The starting design was an antibody Fv, modelled with its heavy and light CDR loops lying across several strands and connecting loops of a bacterial sensory rhodopsin transducer. All structures and effects on binding described here were computed rather than measured.

Target sequence: MTKHGAKIWYFVDGYLPEKIGSGPMEAHEALMILNPNAAAATVLLDFYFENKDPVKGIEVIVGAERVRALRLDHPGDIGDLKIPSLTQYSLRLRSDVDVVAQFGRLDTTQVNMAYYSCAGFCTSSENNEANK

Starting design: VH: DVQLQESGPSLVKPSQTLSLTCSVTGDTRDLDSWSWIRKFPGNRLEYMGYVFTGIPARYNPSLKSRISITRDTSKNQYYLDLNSVTTEDTATYYCANKFGEYWGQGTLVTVSA VL: DIVLTQSPATLSVTPGNSVSLSCRASQSIGRALHWYQQKSHESPRLLIKAASQRTSGIPSRFSGSGSGTDFTLSINSVETEDFGMYFCQQAQGPLFTFGGGTKLEIK

This is the structural model for those sequences.
Amino acid sequence: MTKHGAKIWYFVDGYLPEKIGSGPMEAHEALMILNPNAAAATVLLDFYFENKDPVKGIEVIVGAERVRALRLDHPGDIGDLKIPSLTQYSLRLRSDVDVVAQFGRLDTTQVNMAYYSCAGFCTSSENNEANK
Amino acid sequence: DVQLQESGPSLVKPSQTLSLTCSVTGDTRDLDSWSWIRKFPGNRLEYMGYVFTGIPARYNPSLKSRISITRDTSKNQYYLDLNSVTTEDTATYYCANKFGEYWGQGTLVTVSA
Amino acid sequence: DIVLTQSPATLSVTPGNSVSLSCRASQSIGRALHWYQQKSHESPRLLIKAASQRTSGIPSRFSGSGSGTDFTLSINSVETEDFGMYFCQQAQGPLFTFGGGTKLEIK
């Protein structure tokens, strides 16, 4: 069953840009999750903040041999969690099978725009206590 | 080598709560999701639900208002509570990991007055 | 809600003959289908995962095929130890579900 990827991923630099401008591209951040397994993955997202307690255990299901792209600026994609613009946050992804994940940001507040993509940090959990 | 063992009452009266325990031994480092399945008379299997880590994950919609699955990581046990049982809840109850690789031996629970 | 329909409900066979068991899904599940065997007084045993992958210790006379909505478990040269119930299970999610089962019995 174990193939590629990991069960735990960290993406430490979330910072939603403001939605400014009238161009065709919308500022956002996204988490992409690939489940290459032949069984659905149960994924829990844990959000960490500078000045308040984390919000943990937001459930996302990624079907067998499917990809999900989650918009961090769309509360409906992340269990109705609303993340304000210009607020530093980090996220941890926990999965019950190995997945591959990537994080990205498109900032359109300047004319030349900025795109940021992060492969994140992953670890294989050998200890069930670490998954709490 | 992983072993699961169900325990609890074999007879429950209608309207009471059915409570079962699954005790897990062996190397569970790669096993993060734990489930309950039941087999009715007539050989029909029903996937009741599972937990991922210490968080209740997904319950069968037909049972959602009556079912609770919880875990005690310090004892390596997880639990099934099924409220307001009727005779239609008579079944053999199994605990298993989510992906069906390891199963307990099953425990028959009869619901009758 | 993914419904799995297994057919036939009962299959009578003389040992030594080959059989095929059918499982049909109400919507495409790719290859996210598993097969279980349950003999009398035993717990279910995972035979085949991902439609066609035999799990450790399963004899080569068992094979699985199919993808999408139509799946088959084949048993070549049925042995007396093979009689019992066979269930398919979808693993596409979000919650796994079982088919109604096929009883394999001696003719």

Numbering runs sequentially along each chain, and binder residues are labelled heavy or light. At the centre, heavy F52 lay against target T42, L44, R94, S95 and D96. Heavy K98 formed a salt bridge with target D96, which also met heavy D32, S33 and F99, while heavy Y50 hydrogen-bonded to target T42. The light chain covered the target loops around A38 and A64. Further salt bridges joined heavy D32 to target K7, heavy R58 to target E59, and light R31 to target E65.

With heavy G54E applied, binding was predicted to persist about unchanged. This CDR-H2 glycine had no lasting contact, whereas the glutamate formed a salt bridge with target R94. Elsewhere, heavy T73 in the framework lost touch with target K132. An exposed ion pair often barely repays the cost of shedding water, which may explain the draw. The starting design was kept.

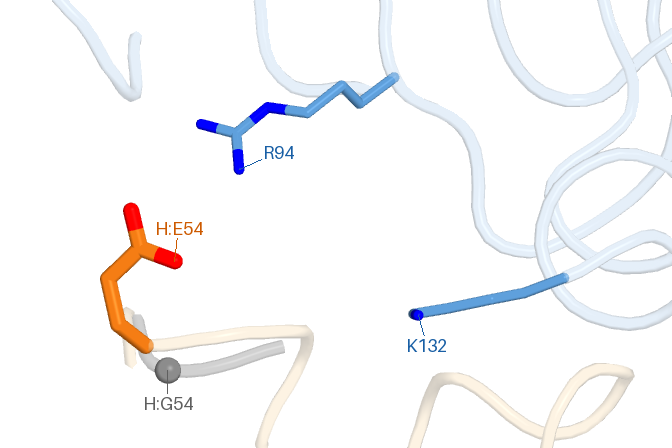
Heavy G54E is shown with the old side chain in gray, the new one in orange, and target R94 and K132 in blue. Only one of the repeated predictions is pictured each time, with dashes for its possible hydrogen bonds; the discussion ignores those that don't recur across predictions.

In silico, the affinity of the heavy D30L/light P94W variant fell far below that of the starting design. Heavy D30 in CDR-H1 had made a backbone hydrogen bond to target K7, and light P94 in CDR-L3 had rested on target I61. The variant could not be placed reliably, leaving no new contacts to read. Tryptophan may have been too bulky beside target I61, but either replacement could have been responsible.

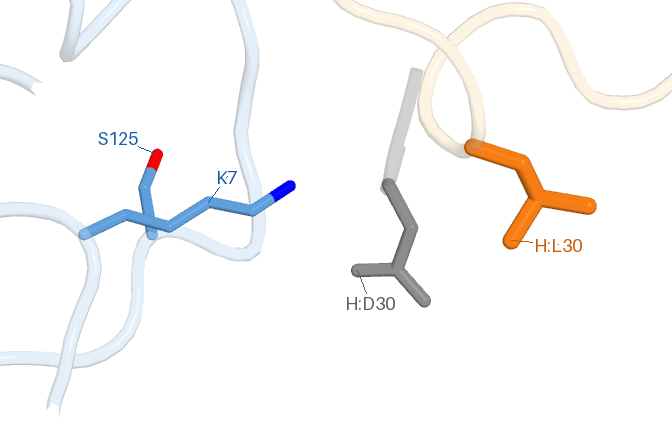
Heavy D30L is overlaid on the earlier design's pose, with target K7 and S125.

Under heavy K98D/light R31Y, predicted affinity went down sharply. Heavy K98 in CDR-H3 had paired with target D96 and hydrogen-bonded to target T42 and the A40 backbone. Light R31 in CDR-L1 had touched target A38 and paired with target E65. No dependable binding mode emerged. Removing two salt bridges and setting an acid opposite target D96 is a plausible cause, though the effects were not separated.

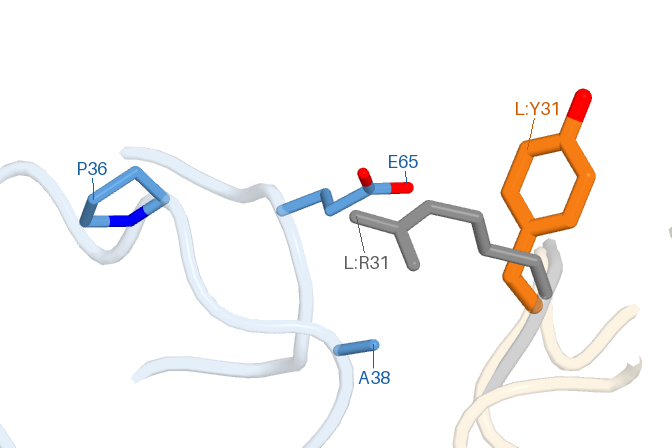
Light R31Y is overlaid on the earlier design's pose, with target P36, A38 and E65.

Carrying heavy L31T, the binder was expected to attach far less firmly. This CDR-H1 leucine had no consistent contact with the target, yet replacing it left the whole complex uncertain. The contacts do not explain this. Perhaps the leucine supported the loop from within, a job that a smaller, polar, branched threonine would do poorly.

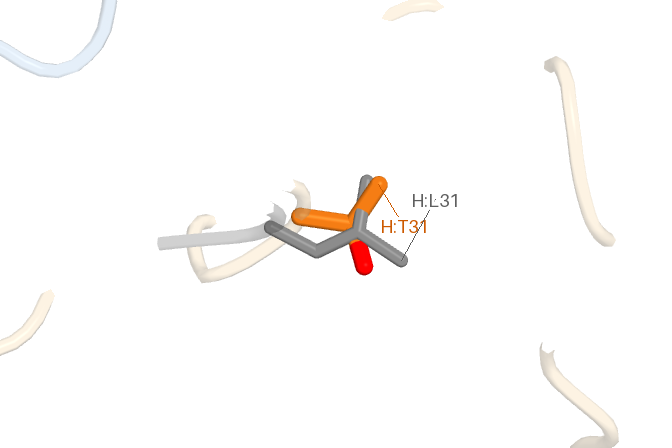
Heavy L31T is overlaid on the earlier design's pose, with no target residue near enough to draw.

When heavy L31T/F99N was applied, modelled binding weakened greatly. Heavy F99 in CDR-H3 had covered target A39, D96 and V97, and the variant found no convincing position. Asparagine would be a poor substitute for a ring on that partly nonpolar patch. However, heavy L31T had already caused a large loss alone, so this variant said little about the phenylalanine.

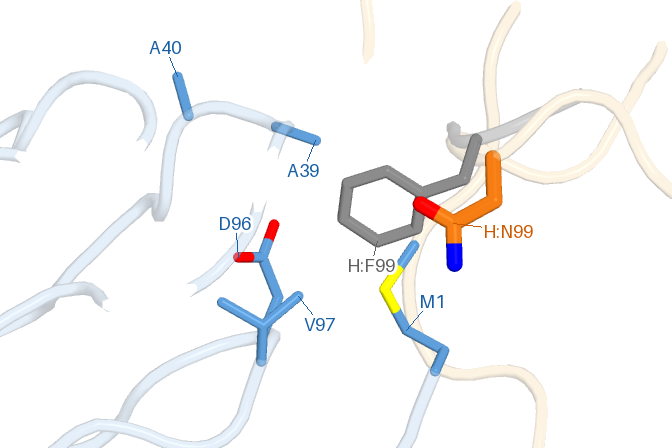
Heavy F99N is overlaid on the earlier design's pose, with target M1, A39, A40, D96 and V97.

The computed affinity of heavy F52D/R58Y declined steeply relative to the starting design. Both positions lie in CDR-H2, where heavy F52 had spanned the strands carrying target L44 and R94, and heavy R58 had paired with target E59 while leaning on target I61. The new complex was too uncertain to interpret. Putting a carboxylate in place of the central ring, near target D96, was probably costly, and the loss of the salt bridge may have added to it.

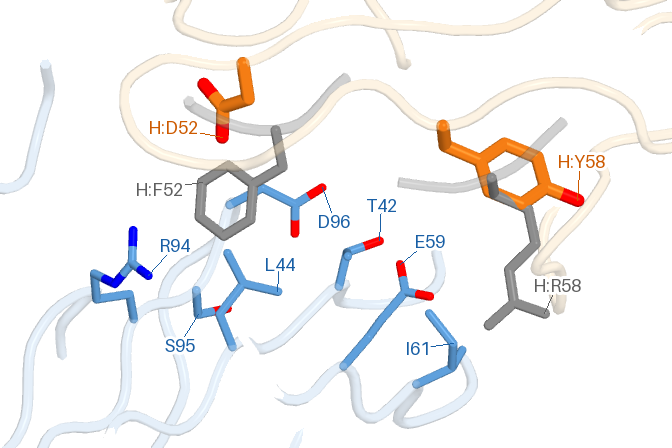
Heavy F52D/R58Y is shown with target T42, L44, E59, I61, R94, S95 and D96.

Under heavy F52H/K98L, predicted affinity dropped a long way. Both original side chains had converged on target T42 and D96, and without them the binder had no well-defined placement. Histidine keeps a ring but is smaller and more polar than phenylalanine, while leucine offers neither the charge nor the hydrogen bonds of lysine. Either change could have undone the centre of the site.

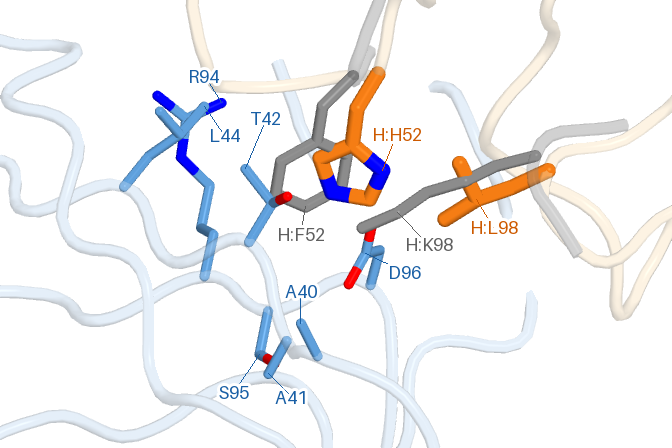
Heavy F52H/K98L is overlaid on the earlier design's pose, with target A40, A41, T42, L44, R94, S95 and D96.

Carrying heavy K98R/light P94A, the binder was predicted to attach more firmly. The arginine kept the lysine's bonds to target A40, T42 and D96, and the alanine still touched target I61. The gains appeared nearby: light A32 met target A38, light H34 hydrogen-bonded to that residue's backbone, and light Q92 added a backbone-to-backbone bond with target A64. Heavy T73 left target K132. The longer cation, or a CDR-L3 freed of its proline, may have let the light chain settle closer. Both replacements were carried forward in the best design so far.

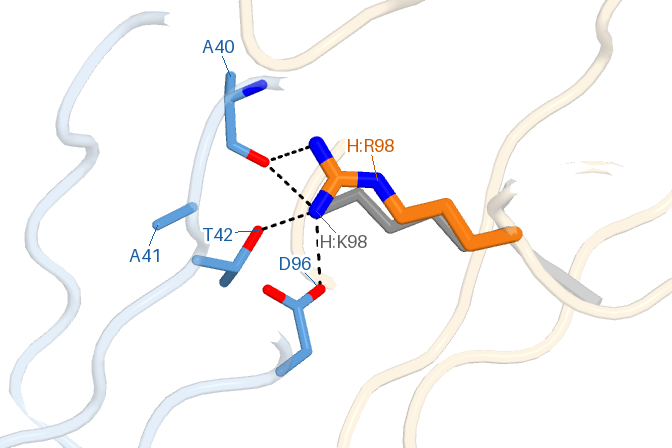
Heavy K98R is shown with target A40, A41, T42 and D96.

With heavy D32E/light A91Y added, the hold on the target was expected to weaken severely. Heavy D32 in CDR-H1 had bridged to target K7 and touched target D96. Light A91 in CDR-L3 had sat against target A39, its backbone bonded to that of target A40. No trustworthy arrangement was found. Such a close approach probably leaves little room for tyrosine, although the longer acid cannot be excluded as a cause.

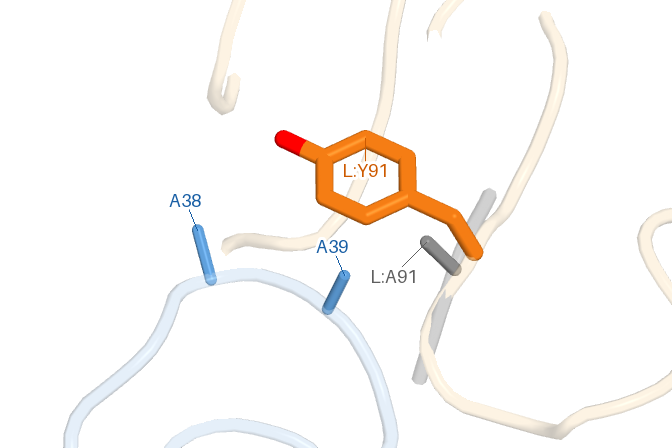
Light A91Y is shown with target A38 and A39.

In silico, heavy F52V/light G93Q had much lower affinity than the best design so far. Heavy F52 had supplied broad central packing, whereas light G93 in CDR-L3 had only grazed target A40. The variant's position on the target was unresolved. Valine cannot cover the area of a phenyl ring, and the glycine may have allowed a backbone turn that glutamine resists, so both were suspects.

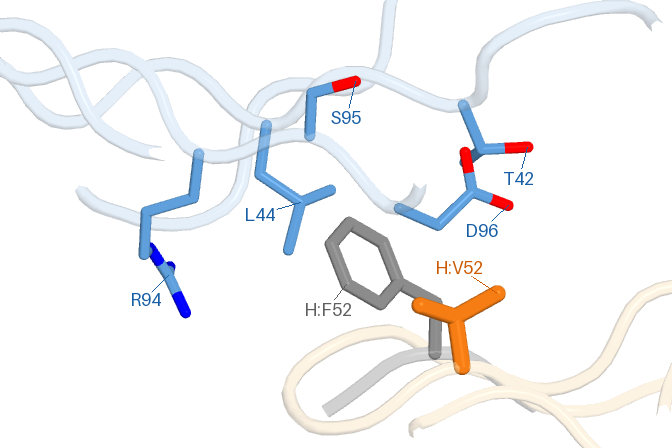
Heavy F52V is shown with target T42, L44, R94, S95 and D96.

Under heavy D32L/P56V, predicted affinity went up. The leucine gave up the salt bridge to target K7, stayed against target D96 and reached target A130. In CDR-H2, the proline had made no regular contact, but the valine lay on target L44 and E59. Heavy T53 also met target A130, while heavy D30 lost its backbone bond to target K7. Added nonpolar packing seems to have outweighed the lost polar bonds, and removing an acid beside target D96 may have helped. The two replacements were kept together, their separate shares unknown.

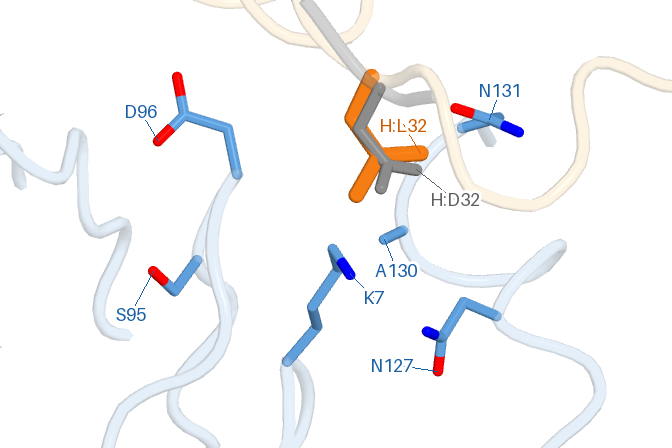
Heavy D32L is shown with target K7, S95, D96, N127, A130 and N131.

Carrying heavy Y50Q/light R31K, the modelled binder attached less firmly than the best design so far. In CDR-H2, glutamine preserved the tyrosine's hydrogen bond to target T42 but not its packing. Light R31 had paired with target E65, touched target A38 and by now also bonded to the target P36 backbone, whereas lysine merely brushed target A38 and E65. Keeping a hydrogen bond and a charge was apparently not enough without the original shapes.

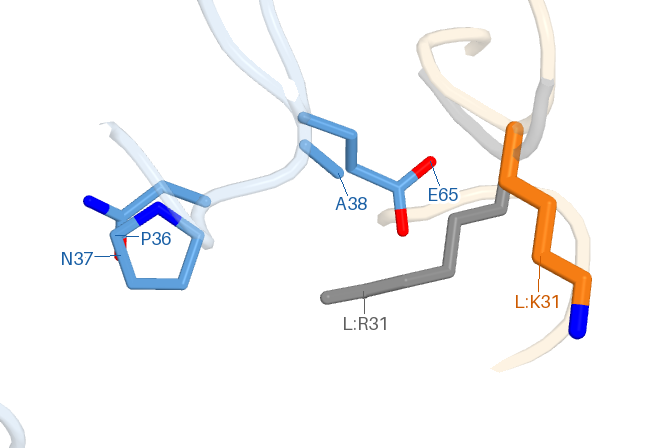
Light R31K is shown with target P36, N37, A38 and E65.

When heavy Y50N/light A32G was applied, binding was predicted to weaken. The asparagine, presumably too short, kept neither the hydrogen bond nor the packing at target T42. In CDR-L1, the alanine had rested on target A38, but glycine only skimmed target A38 and A64, and neighbouring light R31 let go of target P36 and A38. Both replacements trimmed away contacting atoms, so both may have contributed, and neither was kept.

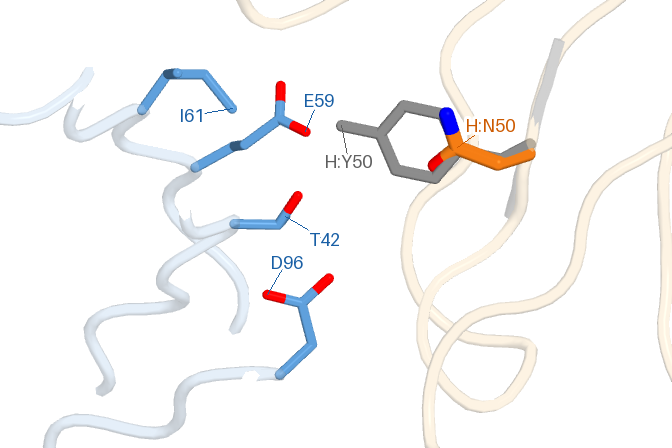
Heavy Y50N is shown with target T42, E59, I61 and D96.

The computed affinity of the heavy T53L variant improved over the best design so far. This CDR-H2 threonine had touched target A130, while the leucine lay against target R94 on a strand and target N131 in a helix. Heavy R29 regained a starting contact with target E126 and heavy D30 formed a salt bridge with target K7, although light R31 lost target P36 and A38. The larger nonpolar side chain probably filled this edge of the site better, and it was carried forward.

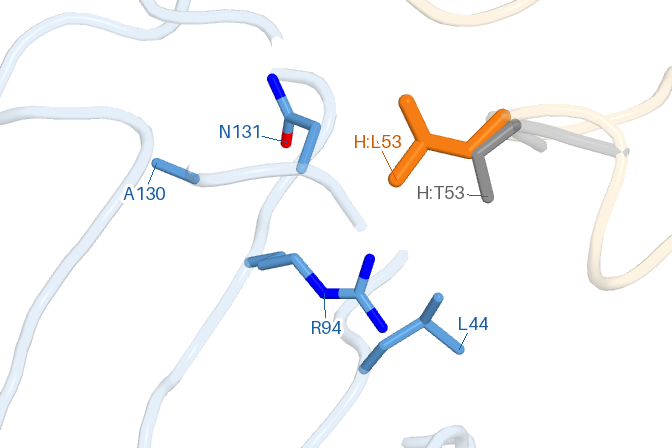
Heavy T53L is shown with target L44, R94, A130 and N131.

Under light R31T, predicted affinity held roughly steady. By then the arginine retained only its salt bridge to target E65, and threonine replaced this with backbone and side-chain hydrogen bonds to the same residue. The even trade suggests that a well-placed polar partner could stand in for the charge. The arginine stayed.

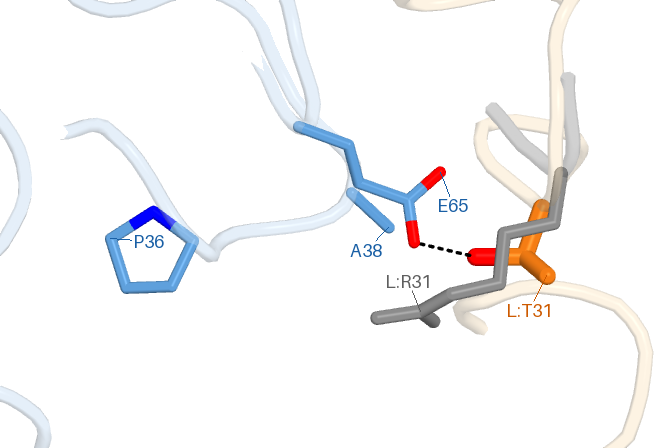
Light R31T is shown with target P36, A38 and E65.

The best design overall combined heavy D32L/T53L/P56V/K98R with light P94A, and was predicted to bind far better than the starting design.

Final design: VH: DVQLQESGPSLVKPSQTLSLTCSVTGDTRDLLSWSWIRKFPGNRLEYMGYVFLGIVARYNPSLKSRISITRDTSKNQYYLDLNSVTTEDTATYYCANRFGEYWGQGTLVTVSA VL: DIVLTQSPATLSVTPGNSVSLSCRASQSIGRALHWYQQKSHESPRLLIKAASQRTSGIPSRFSGSGSGTDFTLSINSVETEDFGMYFCQQAQGALFTFGGGTKLEIK

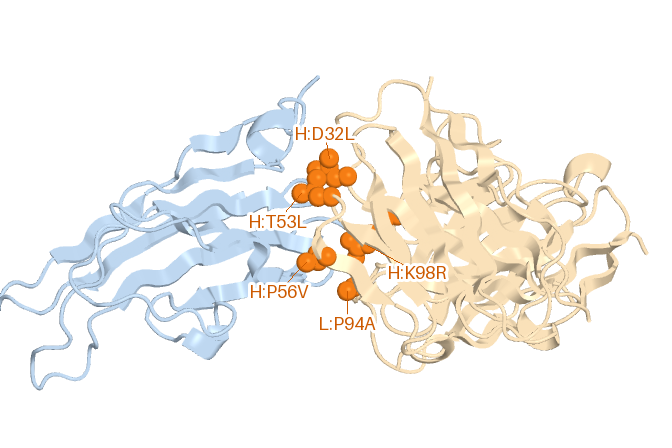
The whole final complex is shown with the target in pale blue, the binder in pale orange, and the side chains that differ from the start as orange spheres.

For this target, the predictions favored a centre built around target T42 and D96: phenylalanine at heavy 52, tyrosine at heavy 50 for both packing and hydrogen bonding, and a cation at heavy 98, with arginine in the best design. Heavy S33, R58 and F99 supplied supporting contacts, though none was tested alone. Around that centre, they favored aliphatic side chains at heavy 32, 53 and 56, facing target D96, R94 and L44 respectively, with the leucine at heavy 53 the only gain isolated by a single replacement. On the light chain, they favored alanines at 32, 91 and 94, which suit a close approach to the target's backbone, and a residue at 31 able to bond to target E65.

The predictions argued against replacing heavy L31 with threonine, even though it made no lasting contact. With less certainty, because these changes came in pairs, they also argued against shrinking the central aromatic residues, removing the positive charge facing target D96, and crowding CDR-L3 with large side chains.